The binder covers a mostly helical face of acyl carrier protein from Rothia, where exposed aromatic and aliphatic side chains lie among acidic ones. It is an antibody Fv, numbered sequentially along each chain. All structures and effects on binding here come from computer modelling of the interface, not from measurement.

Target: MSLDQLKELLASYLPQGSQDLDPFSSIFDAGLDSMGAFLLLDDLAAAGYQIEFTDFVAHPTLQFLREATA

Starting design: VH: EVQLVESGGGLVQPGGSLKLSCAASGFNIRNLSVHWVRQASGKGLEWVGRIRSKIDGYATAYAASMRGRLTISRDDSKNTAFLQMNSLKSDDTAMYYCVISLRPSPPQWGQGTLVTVSS VL: DIVMTQSPLSLSVTPGEPASISCRSSQSVRFLLDLEMLEWYLQKPGQSPQPLIYLVSKRASGVPDRFSGSGSGTDFTLKIIRVEAEDAGTYYCMQSVDDPNTFGQGTRLEIK

In silico complex, binder last:
Amino acid sequence: MSLDQLKELLASYLPQGSQDLDPFSSIFDAGLDSMGAFLLLDDLAAAGYQIEFTDFVAHPTLQFLREATA
Amino acid sequence: EVQLVESGGGLVQPGGSLKLSCAASGFNIRNLSVHWVRQASGKGLEWVGRIRSKIDGYATAYAASMRGRLTISRDDSKNTAFLQMNSLKSDDTAMYYCVISLRPSPPQWGQGTLVTVSS
Amino acid sequence: DIVMTQSPLSLSVTPGEPASISCRSSQSVRFLLDLEMLEWYLQKPGQSPQPLIYLVSKRASGVPDRFSGSGSGTDFTLKIIRVEAEDAGTYYCMQSVDDPNTFGQGTRLEIK
């Protein structure tokens, strides 16, 4: 998935939206909470991409999500 | 359809070895941990070990009761994980399941493969 | 290792009546960011365990709403509002916060 596709998917989970997300900064610092993270990974699974919660929490960035959805 | 199929069980003598397989279909295991759980007849469930994905360096962990006798491995190109069991004892007789943390939660279980250790 | 303790270990229920199963962990099952990694499984005779509940209270796909999970900290409960004949089997709680993942001893539910 592209950065723009990932930002679109993330937008509803972030209080300030996703447009200003730096690809290497923590998405938790942008306001993603634990349930939001869990639901985001379920949305990615529905799109065909399996990502473990522990792996995302260890690498909570757009860059990681882009690599995991390549 | 999502499916996990274990195979490789059978009858083996004490001190013997078996290699179990867990074949996944309908999804890719590449980013997922694979766990092995066993159940002796009429008993509860016992976690025996797991292997993490490539991102985590394929890191393994084993139950203390099984330490030194098991090796868990995977071949992501075949969408398959393996449980090598050595120095088998009669109390290793159990149904062996593979379990994968497939999303949406909760985890997917296979049907199991029976291992019988008997003289 | 986190010890999971279920009670009762056996339960016999008339169809249409409620059932309640307790699971206690020897320590917190809280994982990163406040999520409690507590699951419930049903194993029907001759079958592999099938998932019922995850994250304490979320029902797996296809699980009827007569099943509910609750609890926090170290004390967790599975409830069946109106037991049906198909609910017979052995129920397990499980934690997935630490290696080894550990299960309760199981609770056998029989239908009268």

The first variant makes two heavy-chain changes, D to L at position 56 and R to W at position 103, and the modelled interface improves. Heavy-chain D56 in CDR-H2 sits near the like charges of target E52 and D55, whereas leucine rests against target D55 and H59. In CDR-H3, tryptophan trades arginine's salt bridge with target D42 for a hydrogen bond, keeps target F38 and L41, and reaches F53. Less repulsion and more hydrophobic contact could both contribute, and both changes carry forward.

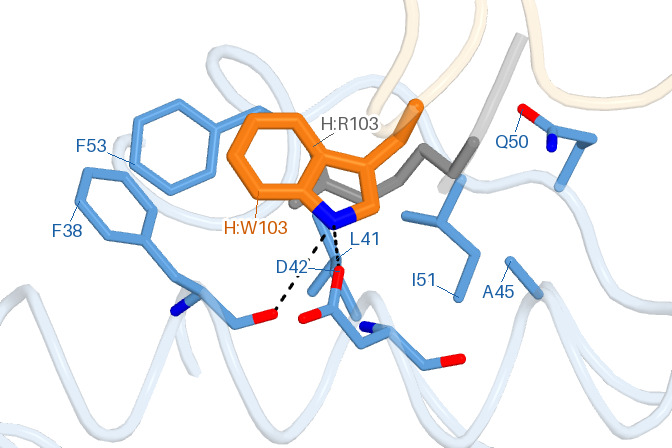
Heavy-chain R to W at position 103 near target F38, L41, D42 and F53, with the old side chain gray, the new one orange and target residues blue. These views use one predicted model apiece and draw its polar contacts as dashes; the discussion ignores those that don't recur across predictions.

Heavy-chain P to L at position 104, with light-chain L to R at position 32, is disfavored by the calculation. The leucine gains contact with target F38 and D42, and the arginine hydrogen-bonds to the target A58 backbone. However, heavy-chain N31 and L102 lose target Q50, and heavy-chain W103 loses its bond to target D42. Removing proline may unsettle CDR-H3.

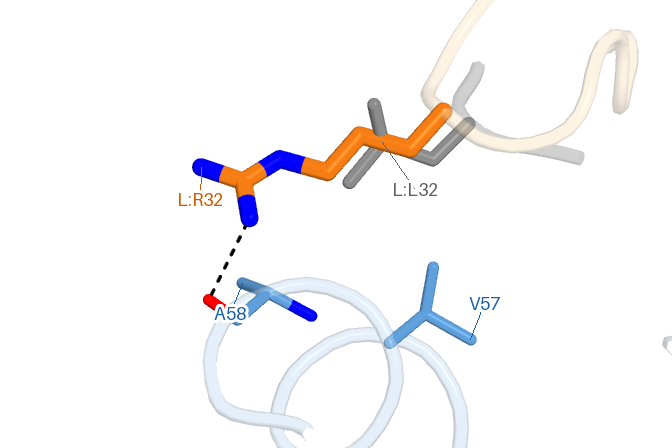
Light-chain L to R at position 32, with target V57 and A58.

Combining heavy-chain I to E at position 55 with light-chain F to Y at position 31 makes the modelled interface deteriorate sharply. The isoleucine lies against target F64, E67 and A68, and the phenylalanine against target T54 and V57. The variant cannot be placed reliably, so its contacts are unknown, though a carboxylate near target E67 is a plausible liability.

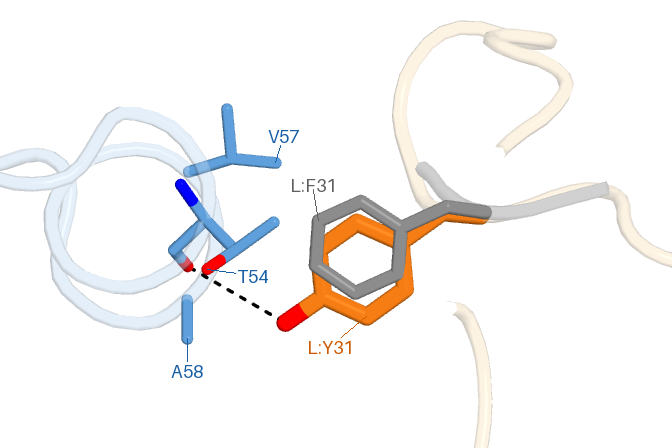
Light-chain F to Y at position 31, with target T54, V57 and A58.

A variant with heavy-chain L to E at position 56 and light-chain L to Q at position 33 is predicted to bind much more weakly than the best design so far. The glutamate hydrogen-bonds to target H59 but brings negative charge back beside D55. The glutamine loses leucine's contacts with target F28, S34 and V57. Both repulsion and lost nonpolar contact probably matter.

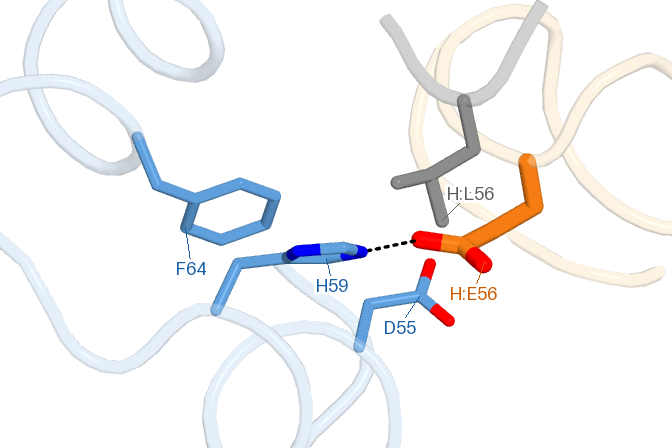
Heavy-chain L to E at position 56, with target D55, H59 and F64.

Two light-chain changes, M to H at position 37 and K to Y at position 58, underperform in silico. Histidine only grazes target T54, as methionine does, and tyrosine meets target F38, as lysine does. These similar contacts leave the decline unexplained.

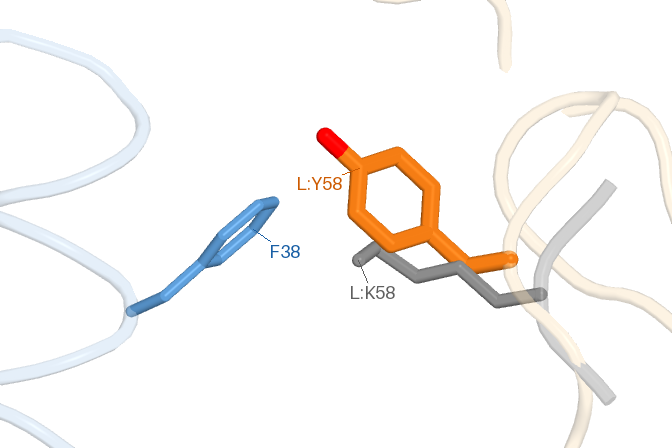
Light-chain K to Y at position 58, with target F38.

Heavy-chain W to R at position 103, with light-chain F to K at position 31, is predicted to destabilize the complex severely. No dependable binding arrangement emerges. Aromatic rings that meet target F38, L41 and F53 on one side and T54 and V57 on the other give way to flexible cations, which presumably cover these surfaces less well.

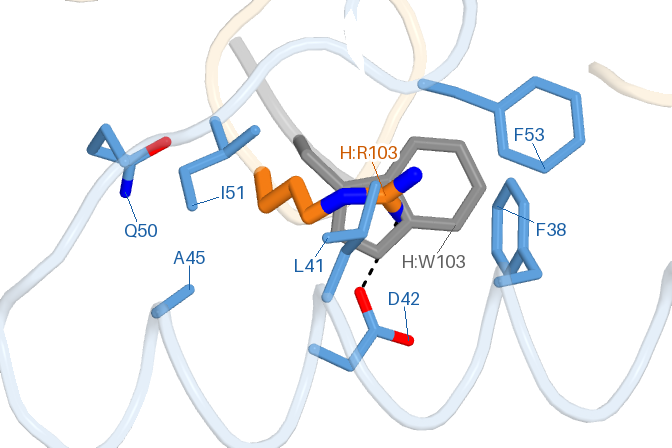
Heavy-chain W to R at position 103, with target F38, L41, D42 and F53.

With heavy-chain W to H at position 103 and light-chain F to E at position 31, the modelled interface deteriorates. Histidine keeps target F38, L41 and the bonds to D42 and Q50, but does not reach F53. Glutamate retains target V57 and loses T54, so each change gives up some coverage.

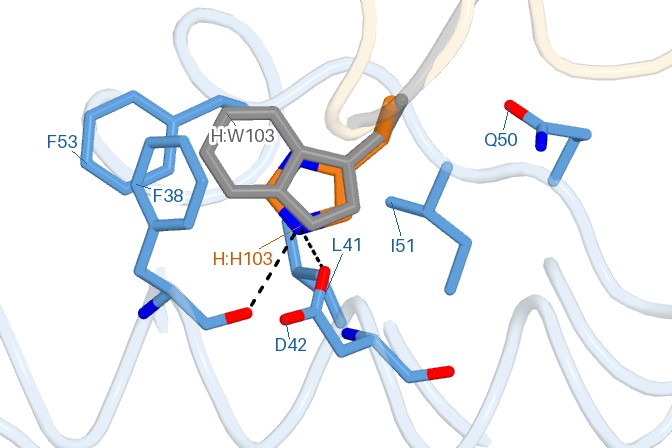
Heavy-chain W to H at position 103, with target F38, L41, D42 and F53.

Heavy-chain S to G at position 33 and P to R at position 104 are together disfavored by the calculation. Glycine keeps the backbone hydrogen bond to target E52 but has no hydroxyl for serine's side-chain bond. Arginine forms a salt bridge with target D42, yet heavy-chain W103 loses target F38, and heavy-chain N31 and L102 lose target Q50. The new ion pair apparently cannot offset these losses.

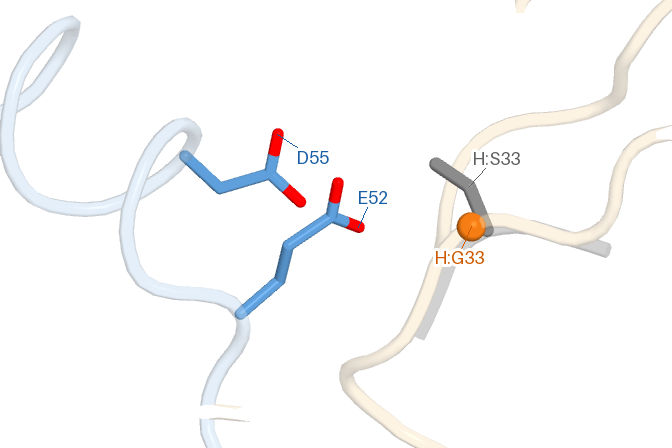
Heavy-chain S to G at position 33, with target E52 and D55.

The light-chain pair L to P at position 32 and V to A at position 56 outperforms the best design so far in silico. Proline keeps target V57 while giving up A58, and neither valine nor alanine touches the target steadily. The contacts do not explain the gain, although proline may stiffen CDR-L1. Both changes are kept.

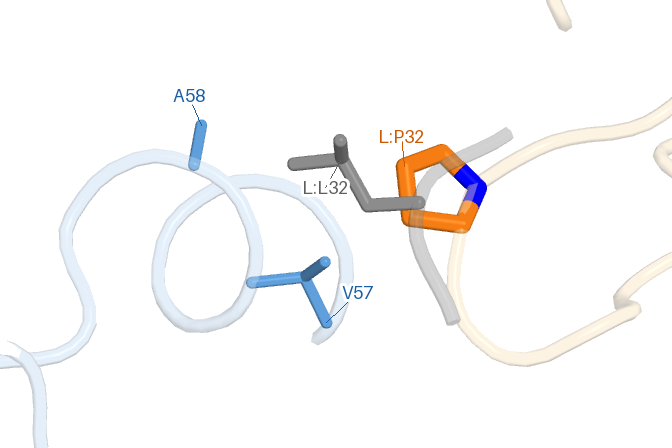
Light-chain L to P at position 32, with target V57 and A58.

Heavy-chain W to H at position 103, now with light-chain L to M at position 33, leaves predicted binding about the same. Histidine again misses target F53 but hydrogen-bonds to the backbone of F38 and D42. Methionine keeps target F28 and S34 and adds D33 and V57. Histidine thus seems tolerable in this pairing, which hints that light-chain E31 was the costlier change in the earlier one. Neither change is kept.

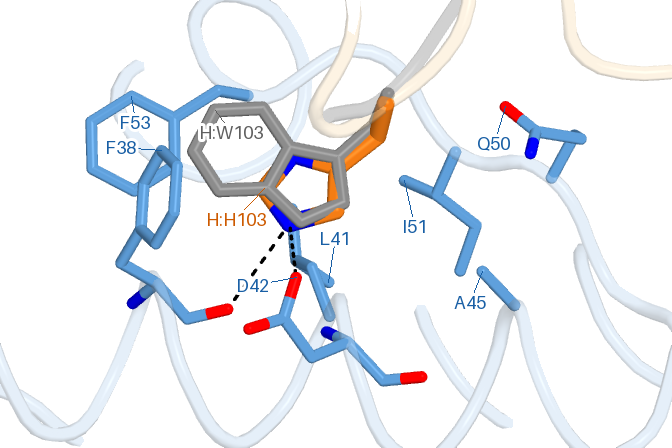
Heavy-chain W to H at position 103, with target F38, L41, D42 and Q50.

The modelled interface deteriorates greatly with heavy-chain R to K at position 30 and light-chain F to K at position 31. The heavy-chain lysine gains a hydrogen bond to the target A70 backbone, where arginine makes only slight contact. The light-chain lysine keeps target V57 but loses T54. Losing the ring is the likelier cause, since both variants with light-chain K31 fare badly.

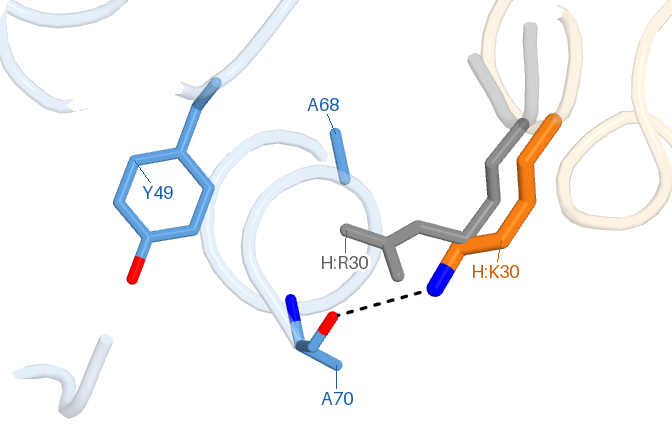
Heavy-chain R to K at position 30, with target Y49, A68 and A70.

Heavy-chain S to I at position 33, with light-chain M to L at position 37, is predicted to bind more tightly. Isoleucine preserves the backbone bond to target E52 and replaces the hydroxyl's bond with packing against E52 and D55. Heavy-chain L32 gains target I51, and heavy-chain W103 gains target E52, while the light-chain leucine only brushes target T54. Closer packing by CDR-H1 may be responsible, and both changes carry forward.

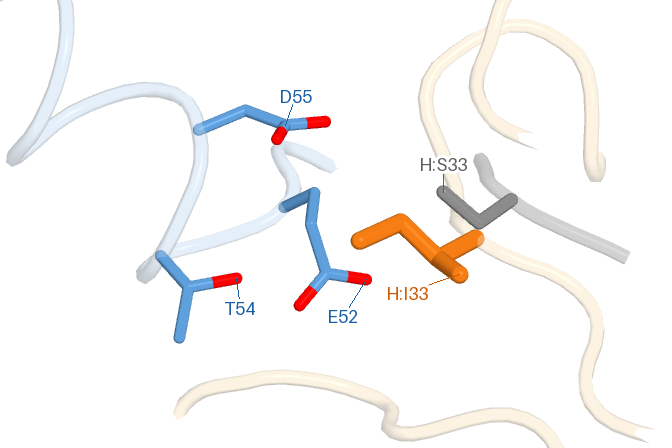
Heavy-chain S to I at position 33, with target E52, T54 and D55.

The calculation disfavors heavy-chain S to I at position 101 with light-chain K to I at position 58. The heavy-chain position stays at the fringe of target E52, and the light-chain position has no lasting contact before or after. The effect may be indirect, as heavy-chain W103 loses target E52 and heavy-chain P104 loses target F38, though other contacts form.

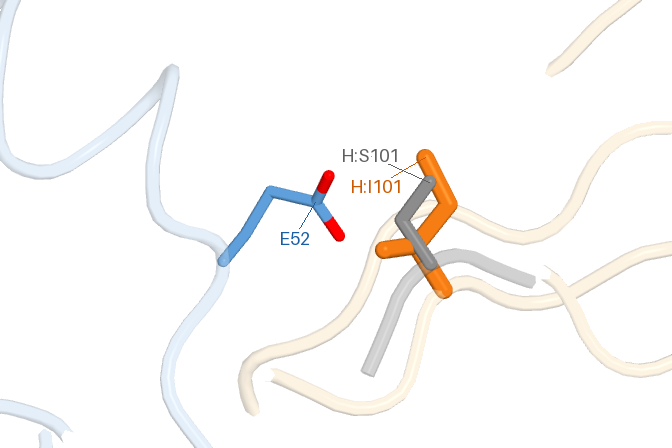
Heavy-chain S to I at position 101, with target E52.

Heavy-chain W to F at position 103 and light-chain F to W at position 31 are predicted to weaken binding. Phenylalanine keeps target F53, loses F38 and E52, and has no ring NH to donate a hydrogen bond. The light-chain tryptophan keeps target V57 but loses F53 and T54. Aromatic character alone appears insufficient.

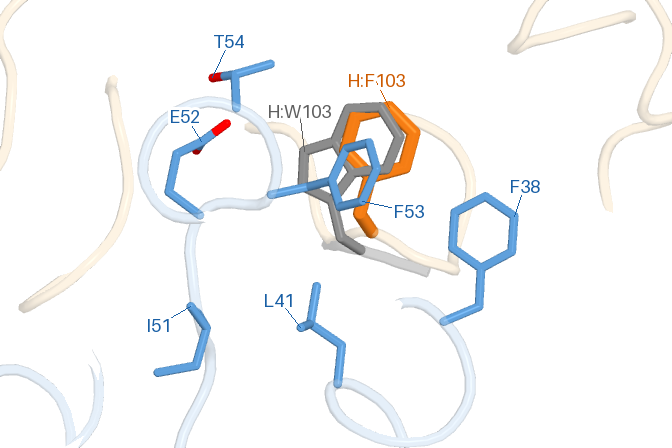
Heavy-chain W to F at position 103, with target F38, E52 and F53.

A variant carrying heavy-chain L to W at position 56 and light-chain L to F at position 33 underperforms by a wide margin in silico. Tryptophan adds a hydrogen bond to target D55, and phenylalanine exchanges target F53 for V57. Meanwhile, heavy-chain L32, I33 and W103 each lose an interaction with the target stretch from I51 to D55. The bulkier rings may shift how the antibody sits.

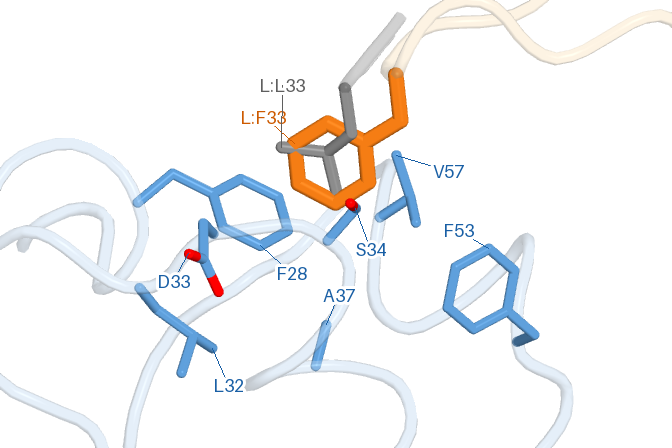
Light-chain L to F at position 33, with target F28, S34, F53 and V57.

Heavy-chain L to P at position 56 and S to N at position 101 are predicted to destabilize the complex. Proline loses target H59 and scarcely reaches D55, while asparagine, like serine, stays marginal to target E52. Heavy-chain I33 also loses target D55, suggesting thinner packing on that side.

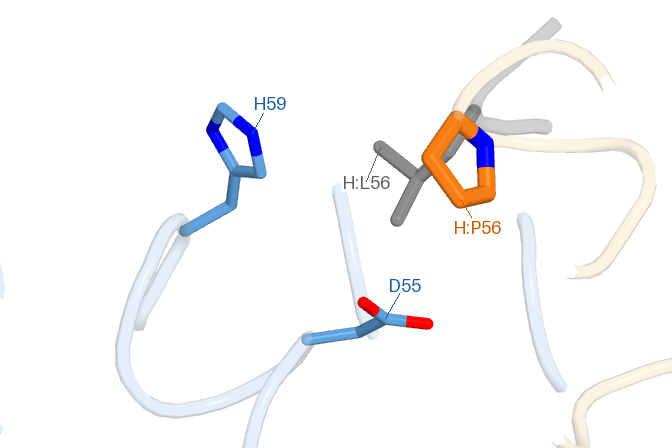
Heavy-chain L to P at position 56, with target D55 and H59.

With heavy-chain P to A at position 104 and P to F at position 106, the modelled interface deteriorates. Alanine loses proline's contacts with target F38 and D42. Phenylalanine reaches target Q50, but heavy-chain N31 loses its bond to that residue's backbone. Removing both prolines may reshape CDR-H3.

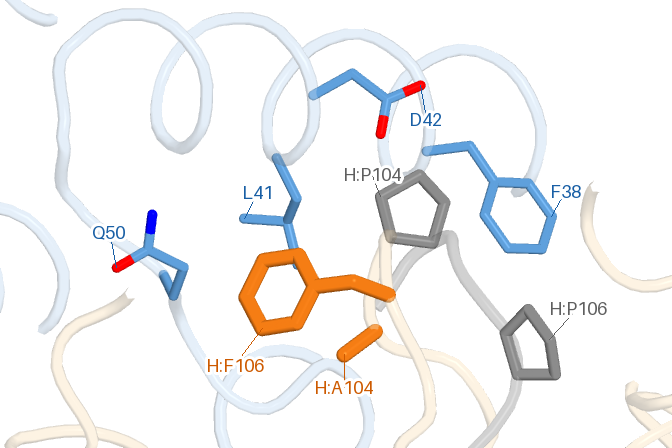
Heavy-chain P to A at position 104 and P to F at position 106, with target F38, D42 and Q50.

Heavy-chain P to G at position 106, with light-chain R to K at position 30, is favored by the calculation. Neither position holds a steady target contact before or after. Heavy-chain W103 trades target E52 for a hydrogen bond to D42, and heavy-chain L102 regains target Q50. Glycine may let CDR-H3 settle differently, though the two changes are not tested separately. Both are kept.

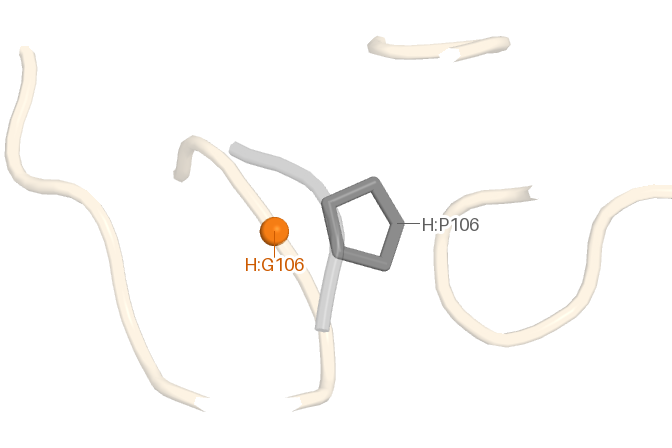
Heavy-chain P to G at position 106, with no target residue near enough to draw.

That variant is the best overall and is predicted to bind far more tightly than the start, with a confidently modelled interface. It carries heavy-chain I33, L56, W103 and G106, and light-chain K30, P32, L37 and A56.

Final design: VH: EVQLVESGGGLVQPGGSLKLSCAASGFNIRNLIVHWVRQASGKGLEWVGRIRSKILGYATAYAASMRGRLTISRDDSKNTAFLQMNSLKSDDTAMYYCVISLWPSGPQWGQGTLVTVSS VL: DIVMTQSPLSLSVTPGEPASISCRSSQSVKFPLDLELLEWYLQKPGQSPQPLIYLASKRASGVPDRFSGSGSGTDFTLKIIRVEAEDAGTYYCMQSVDDPNTFGQGTRLEIK

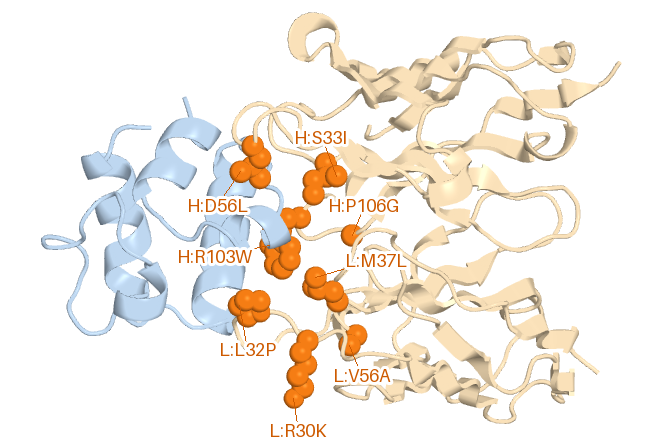
The final complex, with the target pale blue, the binder pale orange and side chains that differ from the start as orange spheres.

For this target, the predictions favor hydrophobic coverage anchored by hydrogen bonds, with the caution that every change was tested in a pair. Target F38, L41 and F53 suit a ring at heavy-chain position 103 that can also donate a hydrogen bond to target D42: tryptophan, or possibly histidine. Heavy-chain CDR-H1 should keep its bonds to target Q50 and E52. Medium aliphatic side chains suit heavy-chain positions 33, 55 and 56, along target E52, D55, H59 and F64. In the light chain, F31 and P32 cover target T54 and V57, while leucine or methionine at position 33 covers target F28 and S34.

The calculations argue against acids at heavy-chain positions 55 and 56, and against large rings at heavy-chain 56 and light-chain 33. They also disfavor every tested replacement of light-chain F31 or heavy-chain P104. An added salt bridge or hydrogen bond is not expected to help when the surrounding contacts are lost.